Side-chain chemistry at the interface of a nanobody and a putative pre-16S rRNA nuclease

A binder at this site had to meet two kinds of surface at once: a strand, whose backbone offered hydrogen bonds at fixed angles, and helices that mixed nonpolar side chains with charges of both signs. Any polar group buried there would have to make up for the water it gave up. The target was a putative pre-16S rRNA nuclease from Acidobacteriota, possibly a single domain of it, and the binder was a nanobody of 118 residues. All structures and outcomes described here were computed, and none was tested experimentally.

The target sequence was: MMGLDVGSKTIGVAVSDLLGYTAQGLQTIRRQNKRKDFESLAALIRDYSVREIIVGYPLQMSGAEGTQASKMQDFAEELRRKFKLPVHLWDERLSSAEANRVLRDSEMSIKRRGEVVDRLAAVLILQSFMRHRESQQR

The starting nanobody was: EVQLQESGGGLVQAGGSLRLSCAASGSTSSILYTGWYRQAPGKQREVVAVIEYDGYTMYVDSVKGRFTISRDNAKNTVYLQMNSLKPEDTAVYYCNVLTVLDLDEPEWGKGTLVTVSS

The predicted pose of the binder on its target:
């Protein structure tokens, strides 16, 4: 599995182990344009044998669901079309707050927190999805 | 940086129990999860159980109901209680951690051998 935290300037990336129990971060993609961003994702999908993609999307703003949700649904559909893989949208509201809390608790410097936050958010999105899937199976 | 030391392995009869320990030192507040893995002779290393930073636990199907992962925060130690052991559980058991300091490379212990005789 691959987890994505899609921002305006960066895409945070995480991958799971083969059985879907643990996640680890990969190098954050610095967004350039859709073609180059998807080339970067294609390389990671190939190198890590990704079989499904989880895309975090925010549902935090009561009035913004139509705008940001629509953009993320379009992004997910482009991923499905390009890579022919299952793509799940996953609510990241708790994952974003959790990322900031984890970084504060880690004794990490403010500068270093900024360097890792996108990757950590992607890890937490993927972990949250794997936890949910595991709970549904038993 | 986090360093890991496994202990508690050994020889046990089928049906017996062992408790493995994974003691962590260093920047332990940076840990996102601790996992137990095993590698049997001639096989790839596989996940057995995971405990996340908030206490959520997951187990592979082959050990559910027999193994319990737990954490003692005061000792910075994660345990794997292994009950109803089978010869198929024979392997080198490793713990690992993922930290916010190095999100793309888990830190691994050296491993502890568990042998289950019939």
């Amino acid at each position: 599995m691959m987890g994505l935290d899609v921002g305006s300037k960066t895409i945070g990336v995480a991958v799971s182990d083969l059985l879907g129990y643990t996640a680890q971060g990969l190098q954050t993609i610095r967004r350039q344009n859709k073609r180059k961003d998807f080339e970067s994702l294609a390389a990671l999908i190939r190198d890590y044998s990704v079989r499904e993609i989880i895309v975090g999307y925010p549902l935090q703003m009561s009035g913004a669901e139509g705008t940001q949700a629509s953009k993320m649904q379009d992004f997910a559909e482009e991923l499905r079309r390009k890579f022919k893989l299952p793509v799940h949208l996953w609510d990241e509201r708790l994952s974003s707050a959790e990322a900031n809390r984890v970084l504060r608790d880690s004794e990490m410097s403010i500068k270093r927190r900024g360097e890792v936050v996108d990757r950590l958010a992607a890890v937490l999105i993927l972990q949250s999805f794997m936890r949910h899937r595991e709970s549904q199976q038993r | 940086e986090v360093q890991l030391q496994e202990s508690g392995g050994g020889l046990v009869q089928a049906g017996g129990s062992l408790r493995l320990s994974c003691a962590a030192s260093g920047s332990t507040s940076s840990i996102l999860y601790t996992g137990w893995y095993r590698q049997a002779p001639g096989k790839q290393r596989e996940v057995v159980a995971v405990i996340e930073y908030d206490g959520y636990t997951m187990y592979v199907d082959s050990v559910k109901g027999r193994f319990t992962i737990s954490r003692d925060n005061a000792k910075n130690t994660v345990y794997l209680q292994m009950n109803s052991l089978k010869p198929e559980d024979t392997a080198v058991y490793y713990c690992n951690v993922l930290t916010v300091l190095d999100l793309d490379e888990p830190e691994w212990g050296k491993g502890t051998l568990v042998t289950v005789s019939s």

Residues were numbered sequentially along each chain, without an antibody numbering scheme. Initially, the binder's CDR3 lay against target residues Q24, G25, R119 and L120, while CDR2 stretched from target Y21 to R131 and E134. Each mutant was made from, and compared with, the best design up to that point, termed the parent.

The first mutant combined D to N at position 54 with M to R at position 58, both in CDR2, and was predicted to perform better than the parent. Binder M58 had packed against target Y21 and E134. The arginine kept that packing, hydrogen-bonded to the Y21 backbone and formed a salt bridge with E134, which binder K64 relinquished. Meanwhile, binder N54 gave up the aspartate's salt bridge to target R131, and binder Y33 lost its bond to the target A23 backbone. The arginine, a long chain with a charged tip, was the likelier source of the gain, though it was not tested alone. Both mutations were carried forward.

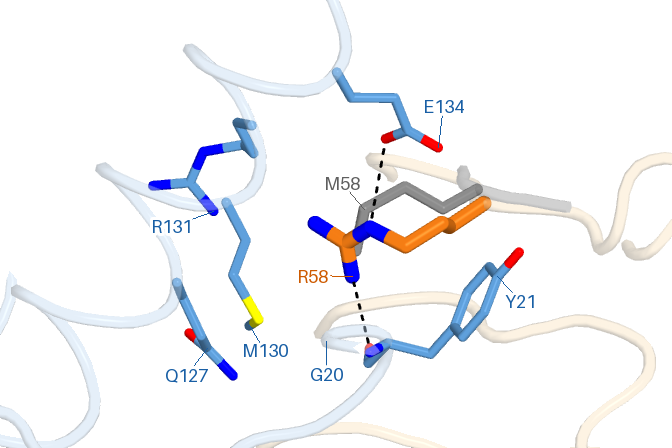
M to R at binder position 58 near target Y21 and E134, with the old side chain gray, the new one orange and target residues blue. Each close-up shows one of several predicted models, with close polar atoms joined by dashes; the text follows the consensus of the predictions, so the two can differ.

Y to R at position 33 in CDR1, with D to N at position 104 in CDR3, made for a better predicted binder. Binder R33 packed against target T22, as the tyrosine had, and restored the bond to the A23 backbone. Binder N104 retained its backbone bond to target Q24, packed against L26, and hydrogen-bonded to both the L26 backbone and R119. An amide can donate as well as accept hydrogen bonds, which may have suited this strand, but the two contributions could not be separated. This mutant became the parent.

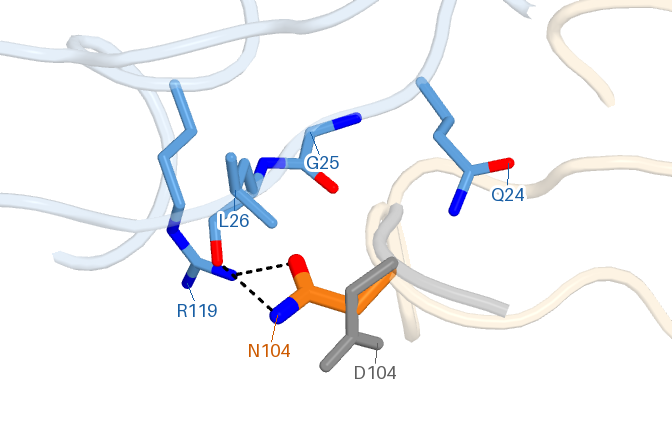
D to N at binder position 104, with target Q24, G25, L26 and R119.

With R to T at position 33 and Y to G at position 53 in CDR2, affinity was estimated to be close to that of the parent. Binder T33 traded the contacts with target T22 and A23 for a hydrogen bond to Q127. Binder Y53 had packed against target V102 and bonded to D105, whereas glycine made no lasting contact. The new bond may have offset these losses, or the lost contacts may have been worth little. The parent was retained.

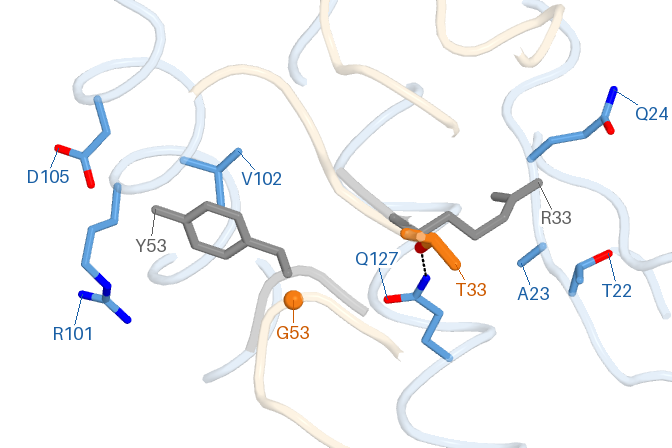
R to T at binder position 33 and Y to G at position 53, with target T22, A23, V102, D105 and Q127.

A mutant carrying R to S at position 33 and L to Q at position 103 in CDR3 was expected to bind far more weakly than the parent. Binder S33 no longer held the target. Binder L103 had packed against target R119 and L120 while its backbone paired with that of G25. The glutamine still touched R119 but bonded to Q27 instead, leaving G25 and L120. A polar side chain plausibly dislodged the loop from its nonpolar seat, although the serine may have shared in the loss. Neither mutation was kept.

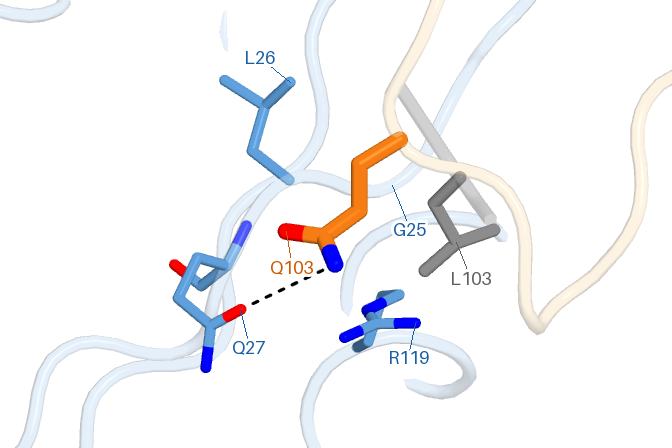
L to Q at binder position 103 near target G25, Q27 and R119, with the old binder laid onto the new pose.

For Y to L at position 56 in CDR2, the computed affinity declined. Leucine preserved the tyrosine's packing against target R131 but had no hydroxyl with which to bond to E134. Contacts also shifted elsewhere, yet this single mutation suggested that nonpolar bulk alone was insufficient here, and the tyrosine stayed.

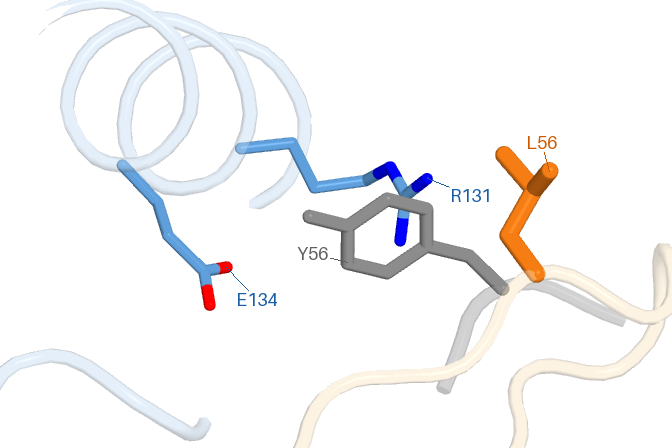
Y to L at binder position 56, with target R131 and E134.

E to F at position 52 in CDR2, together with N to D at position 54, amounted to a neutral change in predicted binding. Binder F52 packed against target Q127, as the glutamate had, but could not form its salt bridge to R131. Binder D54 supplied that bridge, where the asparagine had only grazed the target. R131 thus seemed to accept an acidic partner from either position. The parent remained unchanged.

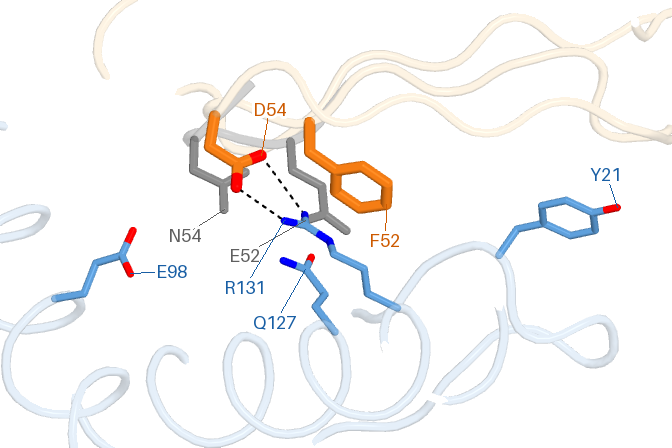
E to F at binder position 52 and N to D at position 54, with target Q127 and R131.

The mutant with R to G at position 33 and N to Y at position 54 was predicted to perform worse than the parent. Binder Y54 packed against target E98 and hydrogen-bonded to R101, but G33 lost the contacts with target T22 and A23. Binder L32 and V100 also lost their packing against target V102 and L120, respectively. The new contacts apparently did not compensate, though neither mutation could be singled out, and both were discarded.

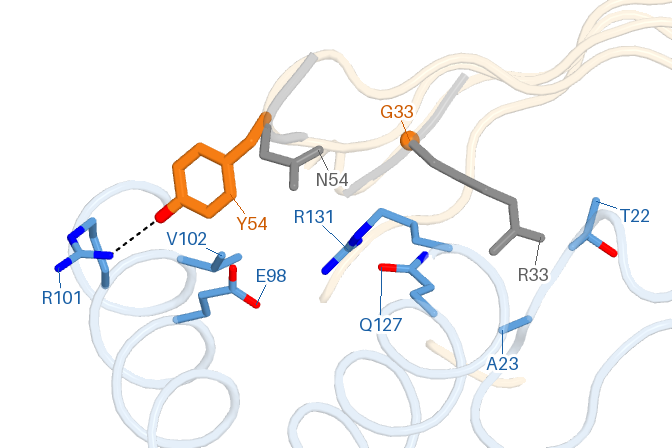
N to Y at binder position 54 and R to G at position 33, with target T22, A23, E98 and R101.

V to E at position 50 in CDR2 gave a worse binder in the prediction. The valine had sat at the edge of contact with target Y21 and T22. Glutamate packed against T22 but gained no hydrogen bond or salt bridge, so the likely cost was a partly buried charge without a partner. Some CDR1 contacts were also lost, and the valine was kept.

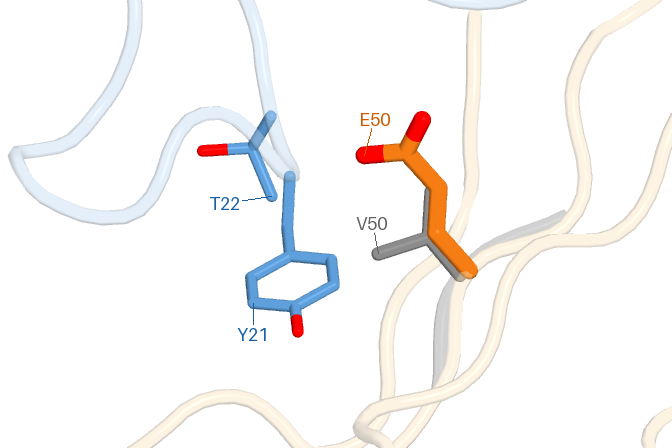
V to E at binder position 50, with target Y21 and T22.

When N to G at position 54 was paired with L to Y at position 103, the estimated affinity fell far below that of the parent. Binder position 54 had little contact before or after. Binder Y103, however, abandoned target G25, R119 and L120 for L26 and Q27. Its neighbours suffered too: binder L101 lost its backbone bond to target R112, and N104 its bonds to Q24 and L26. The ring was probably too large for the leucine's place, displacing CDR3. This mutant was set aside.

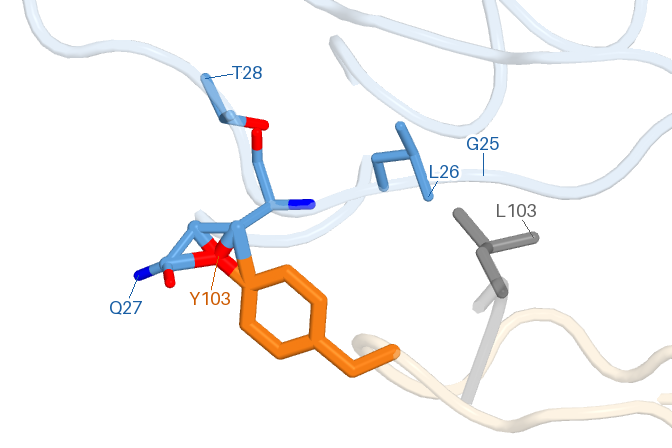
L to Y at binder position 103 near target G25, L26 and Q27, with the old binder laid onto the new pose.

With L to Y at position 101 and N to D at position 104, both in CDR3, the mutant was expected to bind about as tightly as the parent. Binder Y101 exchanged a backbone bond to target R112 for packing against M108 and R112. Binder D104 kept the backbone bond to target Q24 but lost the contacts with L26 and R119. Gain and loss may have cancelled, or both may have been small. Neither mutation was adopted.

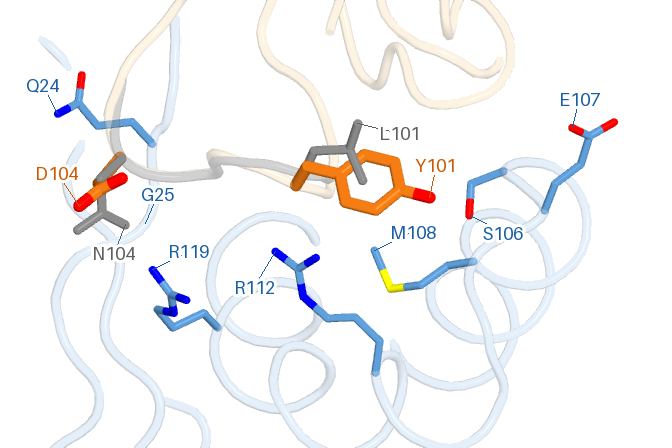
N to D at binder position 104 and L to Y at position 101, with target Q24, M108, R112 and R119.

For Y to R at position 53, the modelled affinity improved. Arginine maintained the packing against target V102 and replaced the tyrosine's hydrogen bond to D105 with a salt bridge. Since no other residue changed, the gain belonged to this mutation, most plausibly through charge pairing. Although binder S29 lost a bond to the target S106 backbone, this mutant became the parent.

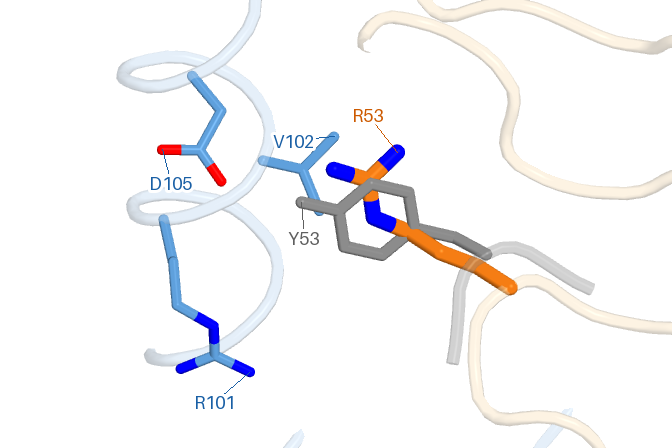
Y to R at binder position 53, with target R101, V102 and D105.

Y to R at position 56, combined with V to F at position 100 in CDR3, represented a large downgrade in predicted binding. In the parent, binder Y56 lay against target R131 and E134, and V100 against M108 and L120. The mutant could not be placed reliably on the target, so contacts offered no explanation. Repulsion from R131 and crowding by the phenylalanine were both conceivable. The pair was rejected.

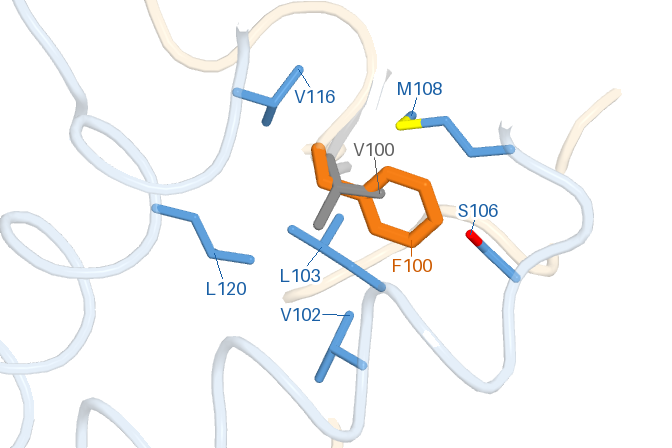
V to F at binder position 100, with target V102, M108, V116 and L120.

The mutant with E to D at position 52 was predicted to perform worse than the parent. Aspartate kept the charge but, being one carbon shorter, lost the salt bridge to target R131 and scarcely reached Q127. Unlike in the earlier F52 mutant, there was no acid at binder position 54 to take over, which may explain the difference. The glutamate was retained.

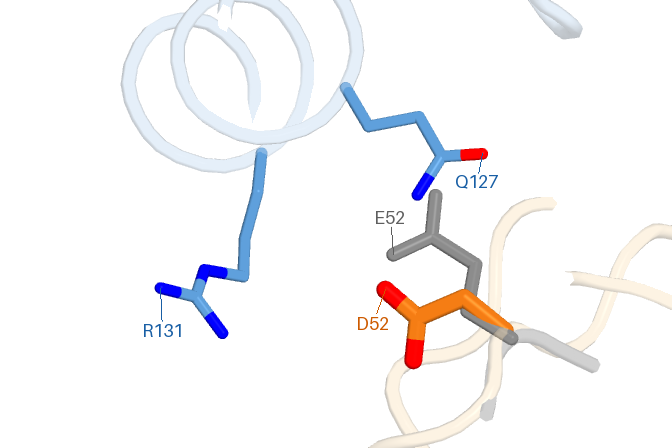
E to D at binder position 52, with target Q127 and R131.

Y to T at position 59 in CDR2 left predicted binding essentially unchanged. Both residues only brushed target Y21, so the ring appeared to contribute little. The parent stood.

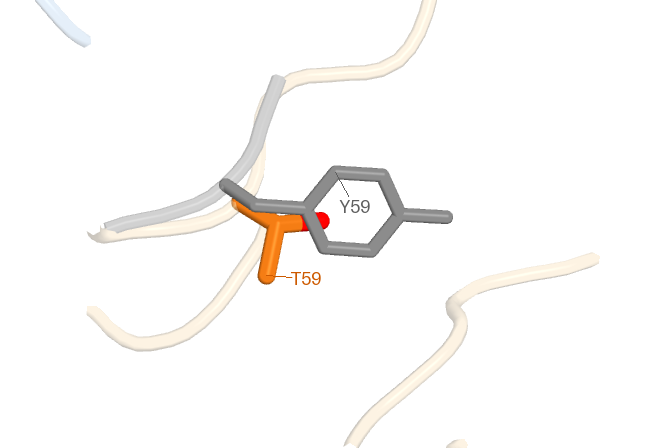
Y to T at binder position 59, with no target residue close enough to be drawn.

For L to N at position 103 with N to F at position 104, affinity was estimated to be lower than that of the parent. Binder N103 bonded to target R119 but lost the pairing with G25 and the packing against L120. Binder F104 packed broadly against target G25, V116, R119, L120 and V123, at the expense of the asparagine's hydrogen bonds. Added nonpolar contact seemingly could not replace the bonds to the strand, and neither mutation was kept.

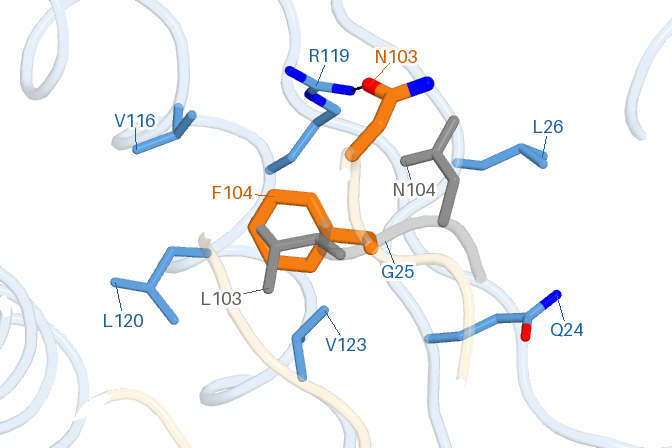
N to F at binder position 104 and L to N at position 103, with target G25, L26, R119, L120 and V123.

The best design overall therefore carried R33, R53, N54, R58 and N104. It was predicted to bind far better than the starting nanobody, and its interface was modelled with confidence.

Its sequence was: EVQLQESGGGLVQAGGSLRLSCAASGSTSSILRTGWYRQAPGKQREVVAVIERNGYTRYVDSVKGRFTISRDNAKNTVYLQMNSLKPEDTAVYYCNVLTVLDLNEPEWGKGTLVTVSS

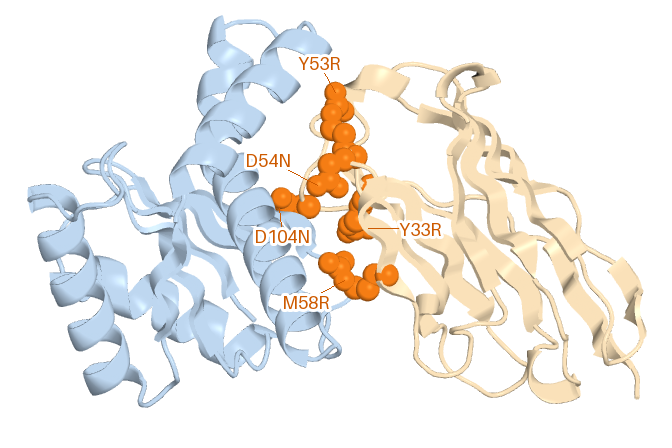
The final complex, with the target pale blue, the binder pale orange and side chains that differ from the start as orange spheres.

Taken together, the predictions favored a CDR3 seated against the target strand, with binder L103 paired to target G25 and packed against L120, and a small polar residue at position 104, asparagine in the best design. Every replacement of L103 fared worse, though each came with a second mutation. In CDR2 they favored long side chains that joined packing to a matched polar tip: binder R53 at target D105, R58 and Y56 at target E134, and an acid such as E52 that could reach target R131. Binder position 33 seemed best filled by a residue able to hydrogen-bond to the target, whereas position 59 tolerated a smaller residue. The changes to avoid were polar or aromatic residues at binder position 103, an unpaired acid at 50, shortening the acid at 52, leucine in place of Y56 and, less certainly, added bulk at 100.